Substitutions in an antibody Fv directed at a glycosyltransferase

The site on this Thermodesulfobacteriota glycosyltransferase posed a problem of mixed chemistry. Acidic, basic and hydrophobic side chains lay close together across helices, strands and loops, and one Fv had to accommodate them all. All structures and binding changes below were computed from modelled interfaces, and none was measured.

Target: MPSFQKLVILFTRYPQAGKCKTRLIPALGKDRAMMVYKELVSHILKRLDTFIASTSNTDLTIFFTGGSEQSMQEWLGHDYICEQQQGKDLGERMAMALIFGLNRKQDTLLIGSDCPGIDAAILKEGFQALQNNDLVIGPAHDGGYYLIGITGTLNPTLCSQLFTNIPWGSSIVYSETIALTEKLGLRTHILKKLHDIDTEEDLHYFYHRPHPQ

Starting Fv: VH: EVQLQESGPSLVKPSQTLSLTCSVTGDSSTKARYSWIRKFPGNKLEYMGYILYHGVIGYHPSLKSRISITRDTSKNQYYLQLNSVTTEDTATYYCARGKLKYWGQGTSVTVSS VL: DIVLTQSPATLSVTPGDSVSLSCRASQSVFNYLHWYQQKSHESPRLLIKYATRLESGIPSRFSGSGSGTDFTLSINSVETEDFGMYFCQQFFTSQSTFGGGTKLEIK

Residues were numbered sequentially along each chain, without an antibody numbering scheme. Each variant was made from and compared with the parent, the best design at that point.

(1) The first variant combined light-chain Y32→F/Y50→F. Y32 lay against target I81, which Y50 only grazed. Predicted association was strongly disfavored, and the parent was kept. The variant could not be placed reliably on the target. One or both hydroxyls may have mattered, but the substitutions were not separated.

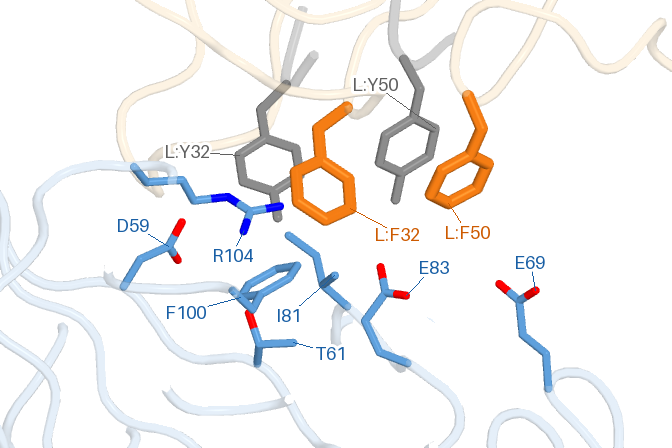
Light-chain Y32→F/Y50→F near target D59, T61 and I81, with old side chains gray, new ones orange and target residues blue. These views use one predicted model apiece and draw its polar contacts as dashes; a bond that most other predictions lack is treated as absent in the text.

(2) Light-chain Y32→R replaced the same CDR-L1 tyrosine beside target I81. The variant was predicted to bind more tightly and became the parent. Arginine kept that contact, formed a salt bridge with target D59 and hydrogen-bonded to target T61. Its long, charged side chain apparently served both the hydrophobic and polar parts of these strands.

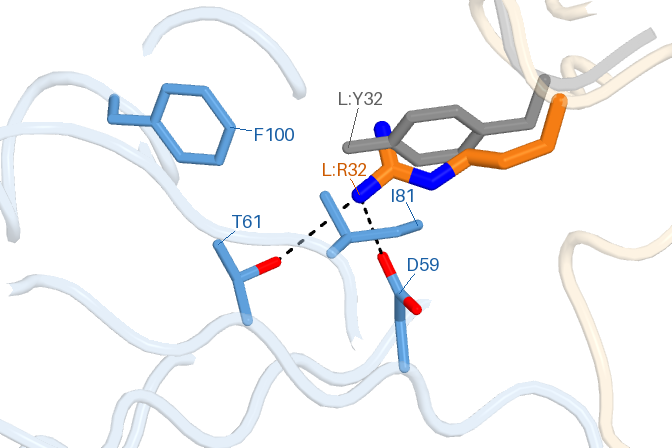
Light-chain Y32→R with target D59, T61 and I81.

(3) Light-chain F30→G removed a CDR-L1 ring resting against target R104 and Q106. The target was expected to be bound far more weakly, and F30 was retained. Glycine made no lasting contact, and light-chain R32 exchanged target D59 and T61 for E83. The ring probably both covered surface and steadied its loop.

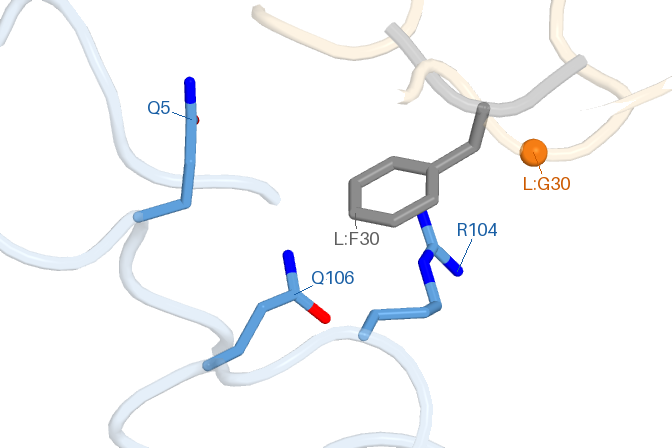
Light-chain F30→G with target R104 and Q106.

(4) Light-chain S94→L altered a CDR-L3 serine that touched target I52 and hydrogen-bonded to its backbone. On this prediction, binding would be much weaker, so serine stayed. No dependable complex emerged. Leucine lacks the hydroxyl and may have been too bulky so near the target backbone.

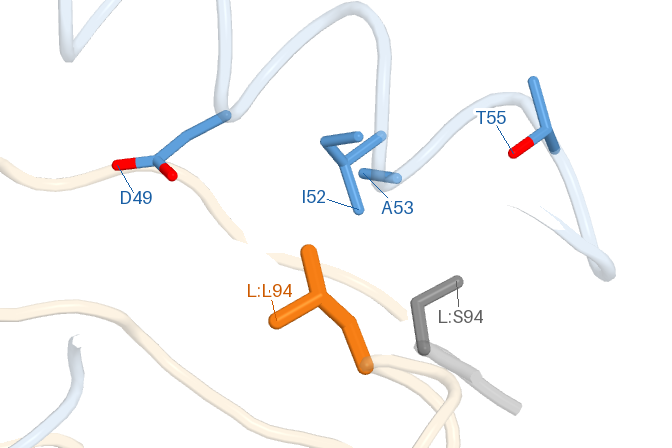
Light-chain S94→L with target I52, A53 and T55.

(5) Light-chain S28→D placed a charge where serine had brushed target Q5. In predicted binding this was neither a gain nor a loss, and it was not adopted. Aspartate made equally marginal contact, suggesting a peripheral side chain.

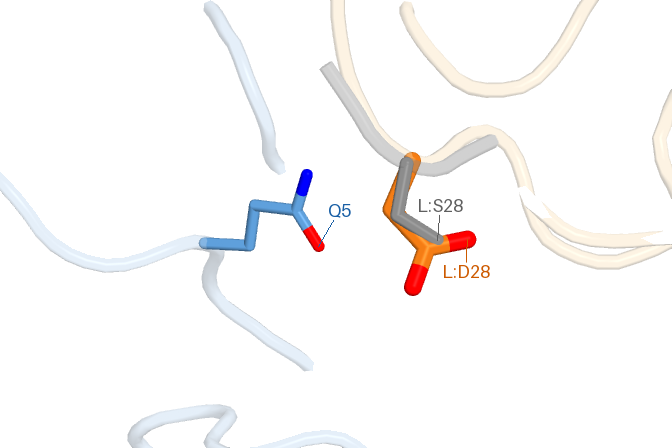
Light-chain S28→D with target Q5.

(6) Heavy-chain Y53→H changed a CDR-H2 ring that skimmed target L76 and Y80. Modelled association was favored, and the variant became the parent. Histidine settled against target Y80, while light-chain F30 and F92 gained contact with target Q5 and N57, respectively. The smaller ring may have let the Fv seat better.

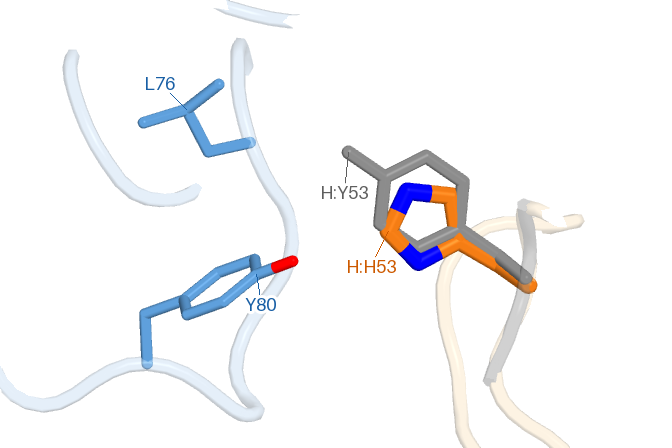
Heavy-chain Y53→H with target L76 and Y80.

(7) Light-chain Q95→N shortened a CDR-L3 side chain at the fringe of target T55 and S56. Predicted binding was indistinguishable from that of the parent, which was kept. Asparagine had no persistent partner, and the recently gained light-chain contacts with target Q5 and N57 lapsed, suggesting that these contributed little.

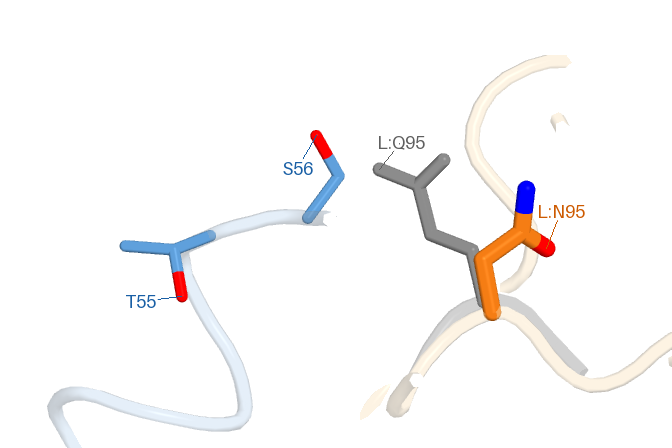
Light-chain Q95→N with target T55 and S56.

(8) Light-chain R32→L replaced the arginine that paired with target D59 and leaned on I81. The variant was expected to bind the target far worse and was discarded. Leucine still met target I81 but could not form the salt bridge. Together with variant 2, this implied that hydrophobic contact alone was insufficient here.

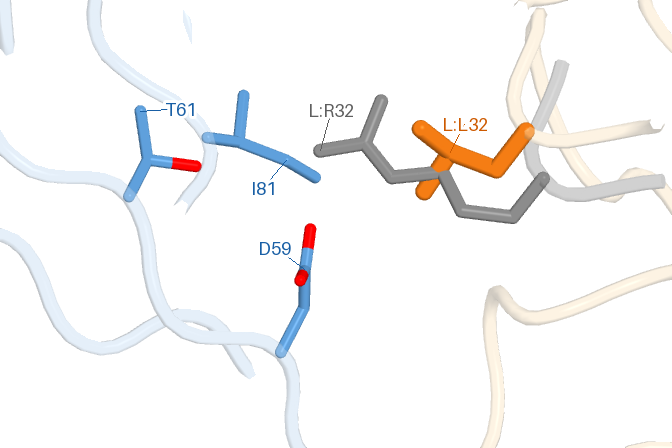
Light-chain R32→L with target D59, T61 and I81.

(9) Heavy-chain L52→I was paired with light-chain F92→P. The leucine contacted target D49, and the CDR-L3 phenylalanine covered target Q5, N57 and D59. The pair was predicted to weaken binding and was dropped. Isoleucine preserved its contact, whereas proline only grazed target D59 and light-chain R32 left target I81. Proline may have distorted the loop, although neither substitution was tested alone.

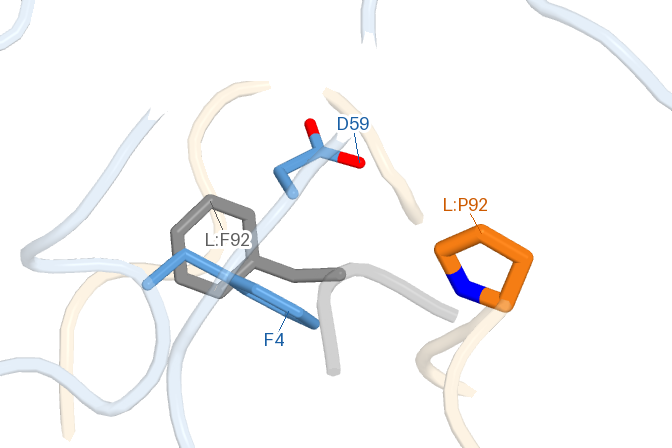
Light-chain F92→P near target F4 and D59, with the old binder overlaid on the new pose.

(10) Heavy-chain R33→K was paired with light-chain F92→S. The CDR-H1 arginine touched target D79 and made a backbone hydrogen bond to it, while the phenylalanine covered target Q5, N57 and D59. Predicted binding improved, and both substitutions were carried forward. The new residues themselves made little contact, but light-chain R32 gained a salt bridge with target E83, light-chain F30 reached target F100, and heavy-chain K99 gained a backbone hydrogen bond to target D79. The benefit was probably indirect and could not be assigned to either substitution.

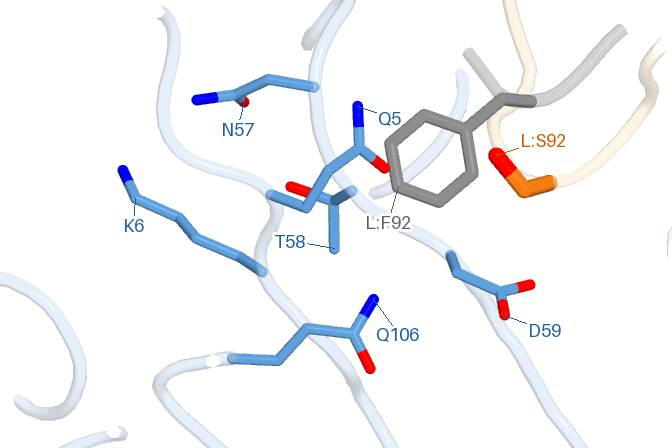
Light-chain F92→S with target Q5, N57 and D59.

(11) Heavy-chain K99→M neutralized the CDR-H3 lysine that lay along target D79 with that backbone hydrogen bond. Computed association was on par with the parent, and lysine stayed. Methionine kept the contact without the bond, so neither the bond nor the charge appeared essential.

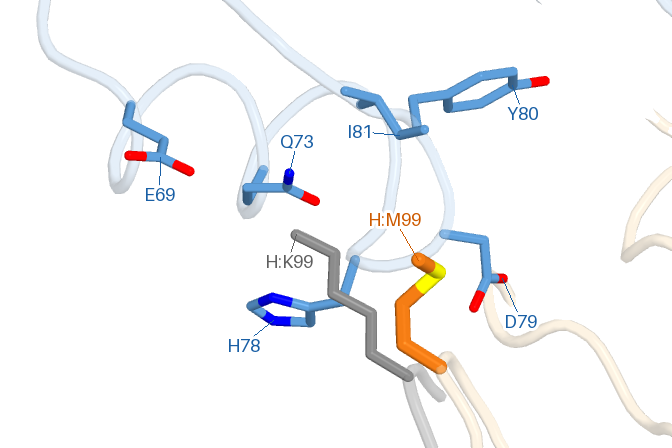
Heavy-chain K99→M with target H78, D79 and Y80.

(12) Heavy-chain K31→Y was combined with light-chain Y50→Q. The CDR-H1 lysine hydrogen-bonded to the backbone of target W75 and H78, and the CDR-L2 tyrosine lightly touched target E69 and I81. Binding was predicted to be far looser, and the parent stood. The new tyrosine rested on target W75 and L76 without those bonds, and glutamine skimmed target I81. The Fv shifted, moving light-chain R32 from target E83 toward the like-charged R104. This displacement plausibly explained the loss, whichever substitution caused it.

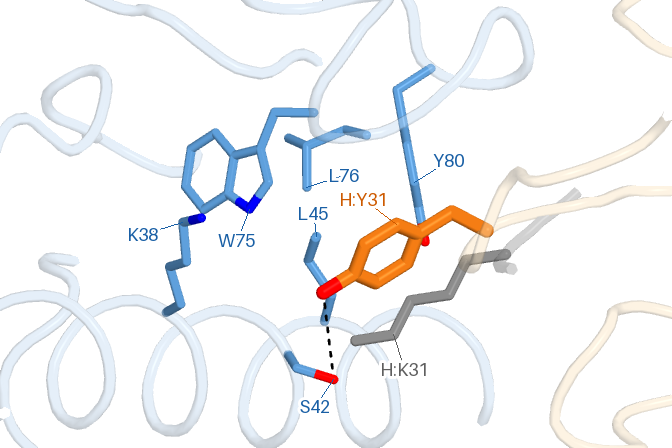
Heavy-chain K31→Y near target W75 and L76, with the old binder overlaid on the new pose.

(13) Heavy-chain K31→R/A32→P changed the same lysine, bonded to target W75 and H78, and an adjacent alanine with no regular partner. The target was expected to be bound much less well, and neither substitution was kept. Arginine retained the bond to target W75 and added one to S42, but lost the backbone pairing with H78. Proline just reached target D79. The contacts did not readily explain so large a decline, though proline may have strained CDR-H1.

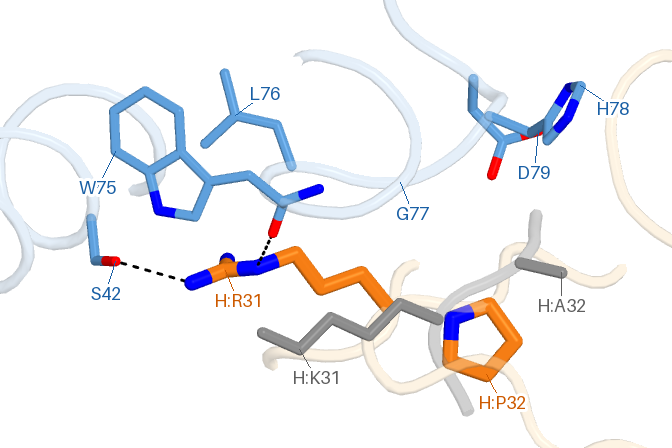
Heavy-chain K31→R/A32→P with target S42, W75, H78 and D79.

(14) Light-chain F30→G was repeated in the current parent, where the ring lay against target F100 and R104. The prediction was again much weaker binding, and phenylalanine stayed. Glycine offered no stable contact, and light-chain R32 and R53 lost their bonds to target T61 and E69, respectively. The ring seemed to support the wider light-chain interface.

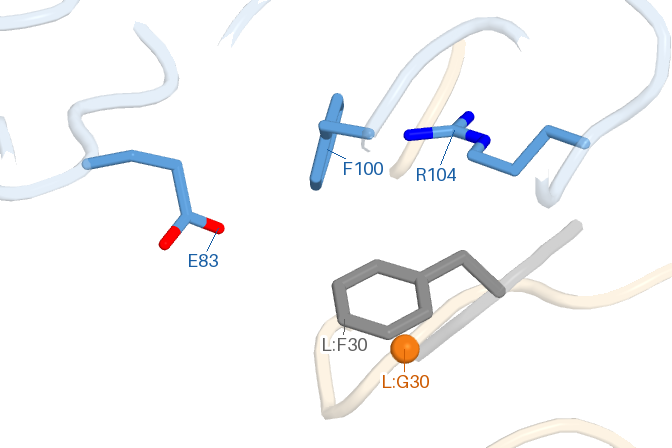
Light-chain F30→G with target F100 and R104.

(15) Heavy-chain H53→F replaced a histidine that now only brushed target L76. In predicted binding this was a step backward, so histidine remained. Phenylalanine contacted target L76 and Y80, but light-chain F30 lost target F100 and light-chain R32 approached target R104. As with tyrosine, a larger ring may have compromised seating elsewhere.

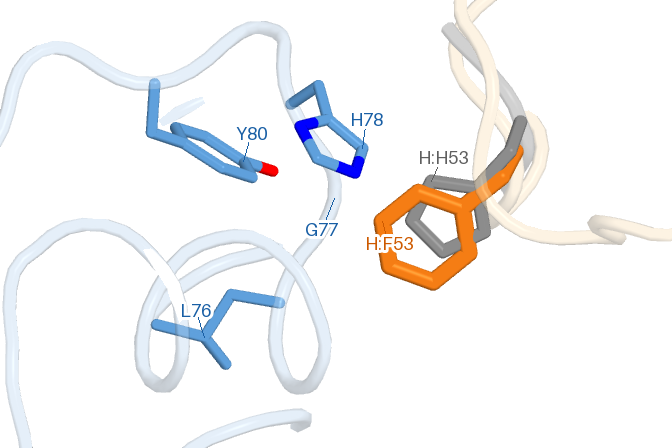
Heavy-chain H53→F with target L76 and Y80.

(16) Heavy-chain G98→D added a side chain where CDR-H3 had grazed target D79. Modelled association was favored, and the substitution was adopted. Aspartate lay against target H78, and heavy-chain K31 gained contact with target L76. These additions may have outweighed the new repulsion from target D79, although the contacts left this uncertain.

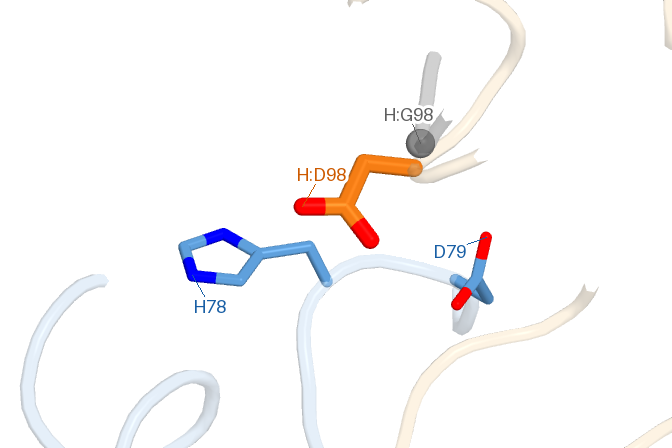
Heavy-chain G98→D with target H78 and D79.

Variant 16 was the best overall, carrying heavy-chain R33→K/Y53→H/G98→D and light-chain Y32→R/F92→S. Its interface was modelled with confidence, and its predicted binding far exceeded that of the starting Fv.

Final Fv: VH: EVQLQESGPSLVKPSQTLSLTCSVTGDSSTKAKYSWIRKFPGNKLEYMGYILHHGVIGYHPSLKSRISITRDTSKNQYYLQLNSVTTEDTATYYCARDKLKYWGQGTSVTVSS VL: DIVLTQSPATLSVTPGDSVSLSCRASQSVFNRLHWYQQKSHESPRLLIKYATRLESGIPSRFSGSGSGTDFTLSINSVETEDFGMYFCQQFSTSQSTFGGGTKLEIK

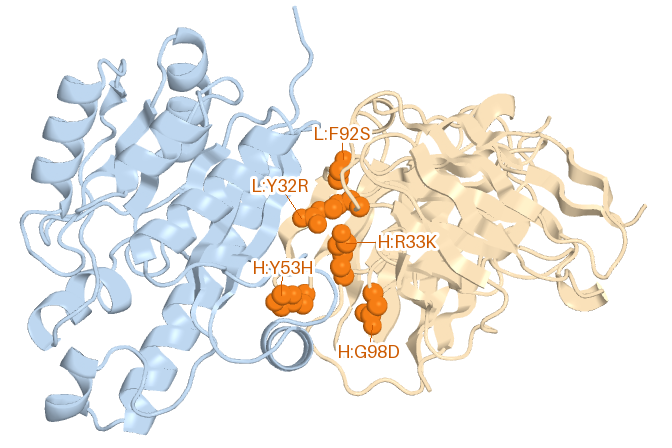
The final complex, with the target pale blue, the binder pale orange and side chains differing from the start as orange spheres.

On the light chain, the predictions favored arginine at 32, spanning target D59, T61, I81 and E83, an aromatic ring at 30 against target F100 and R104, and a small hydrogen-bonding residue at 94 beside the target I52 backbone. On the heavy chain, they favored histidine over larger rings at 53 and aspartate over glycine at 98. Heavy-chain K31 held the target backbone around W75, and heavy-chain L52, H54 and V56 covered the target helix around D49, but none was tested alone. Light-chain 28 and 95 and heavy-chain 99 tolerated the substitutions tried.

The predictions argued against glycine at light-chain 30 and leucine at light-chain 32 or 94. Less directly, they cautioned against proline in the contacting loops, replacing light-chain Y50, and changes that brought light-chain R32 near target R104.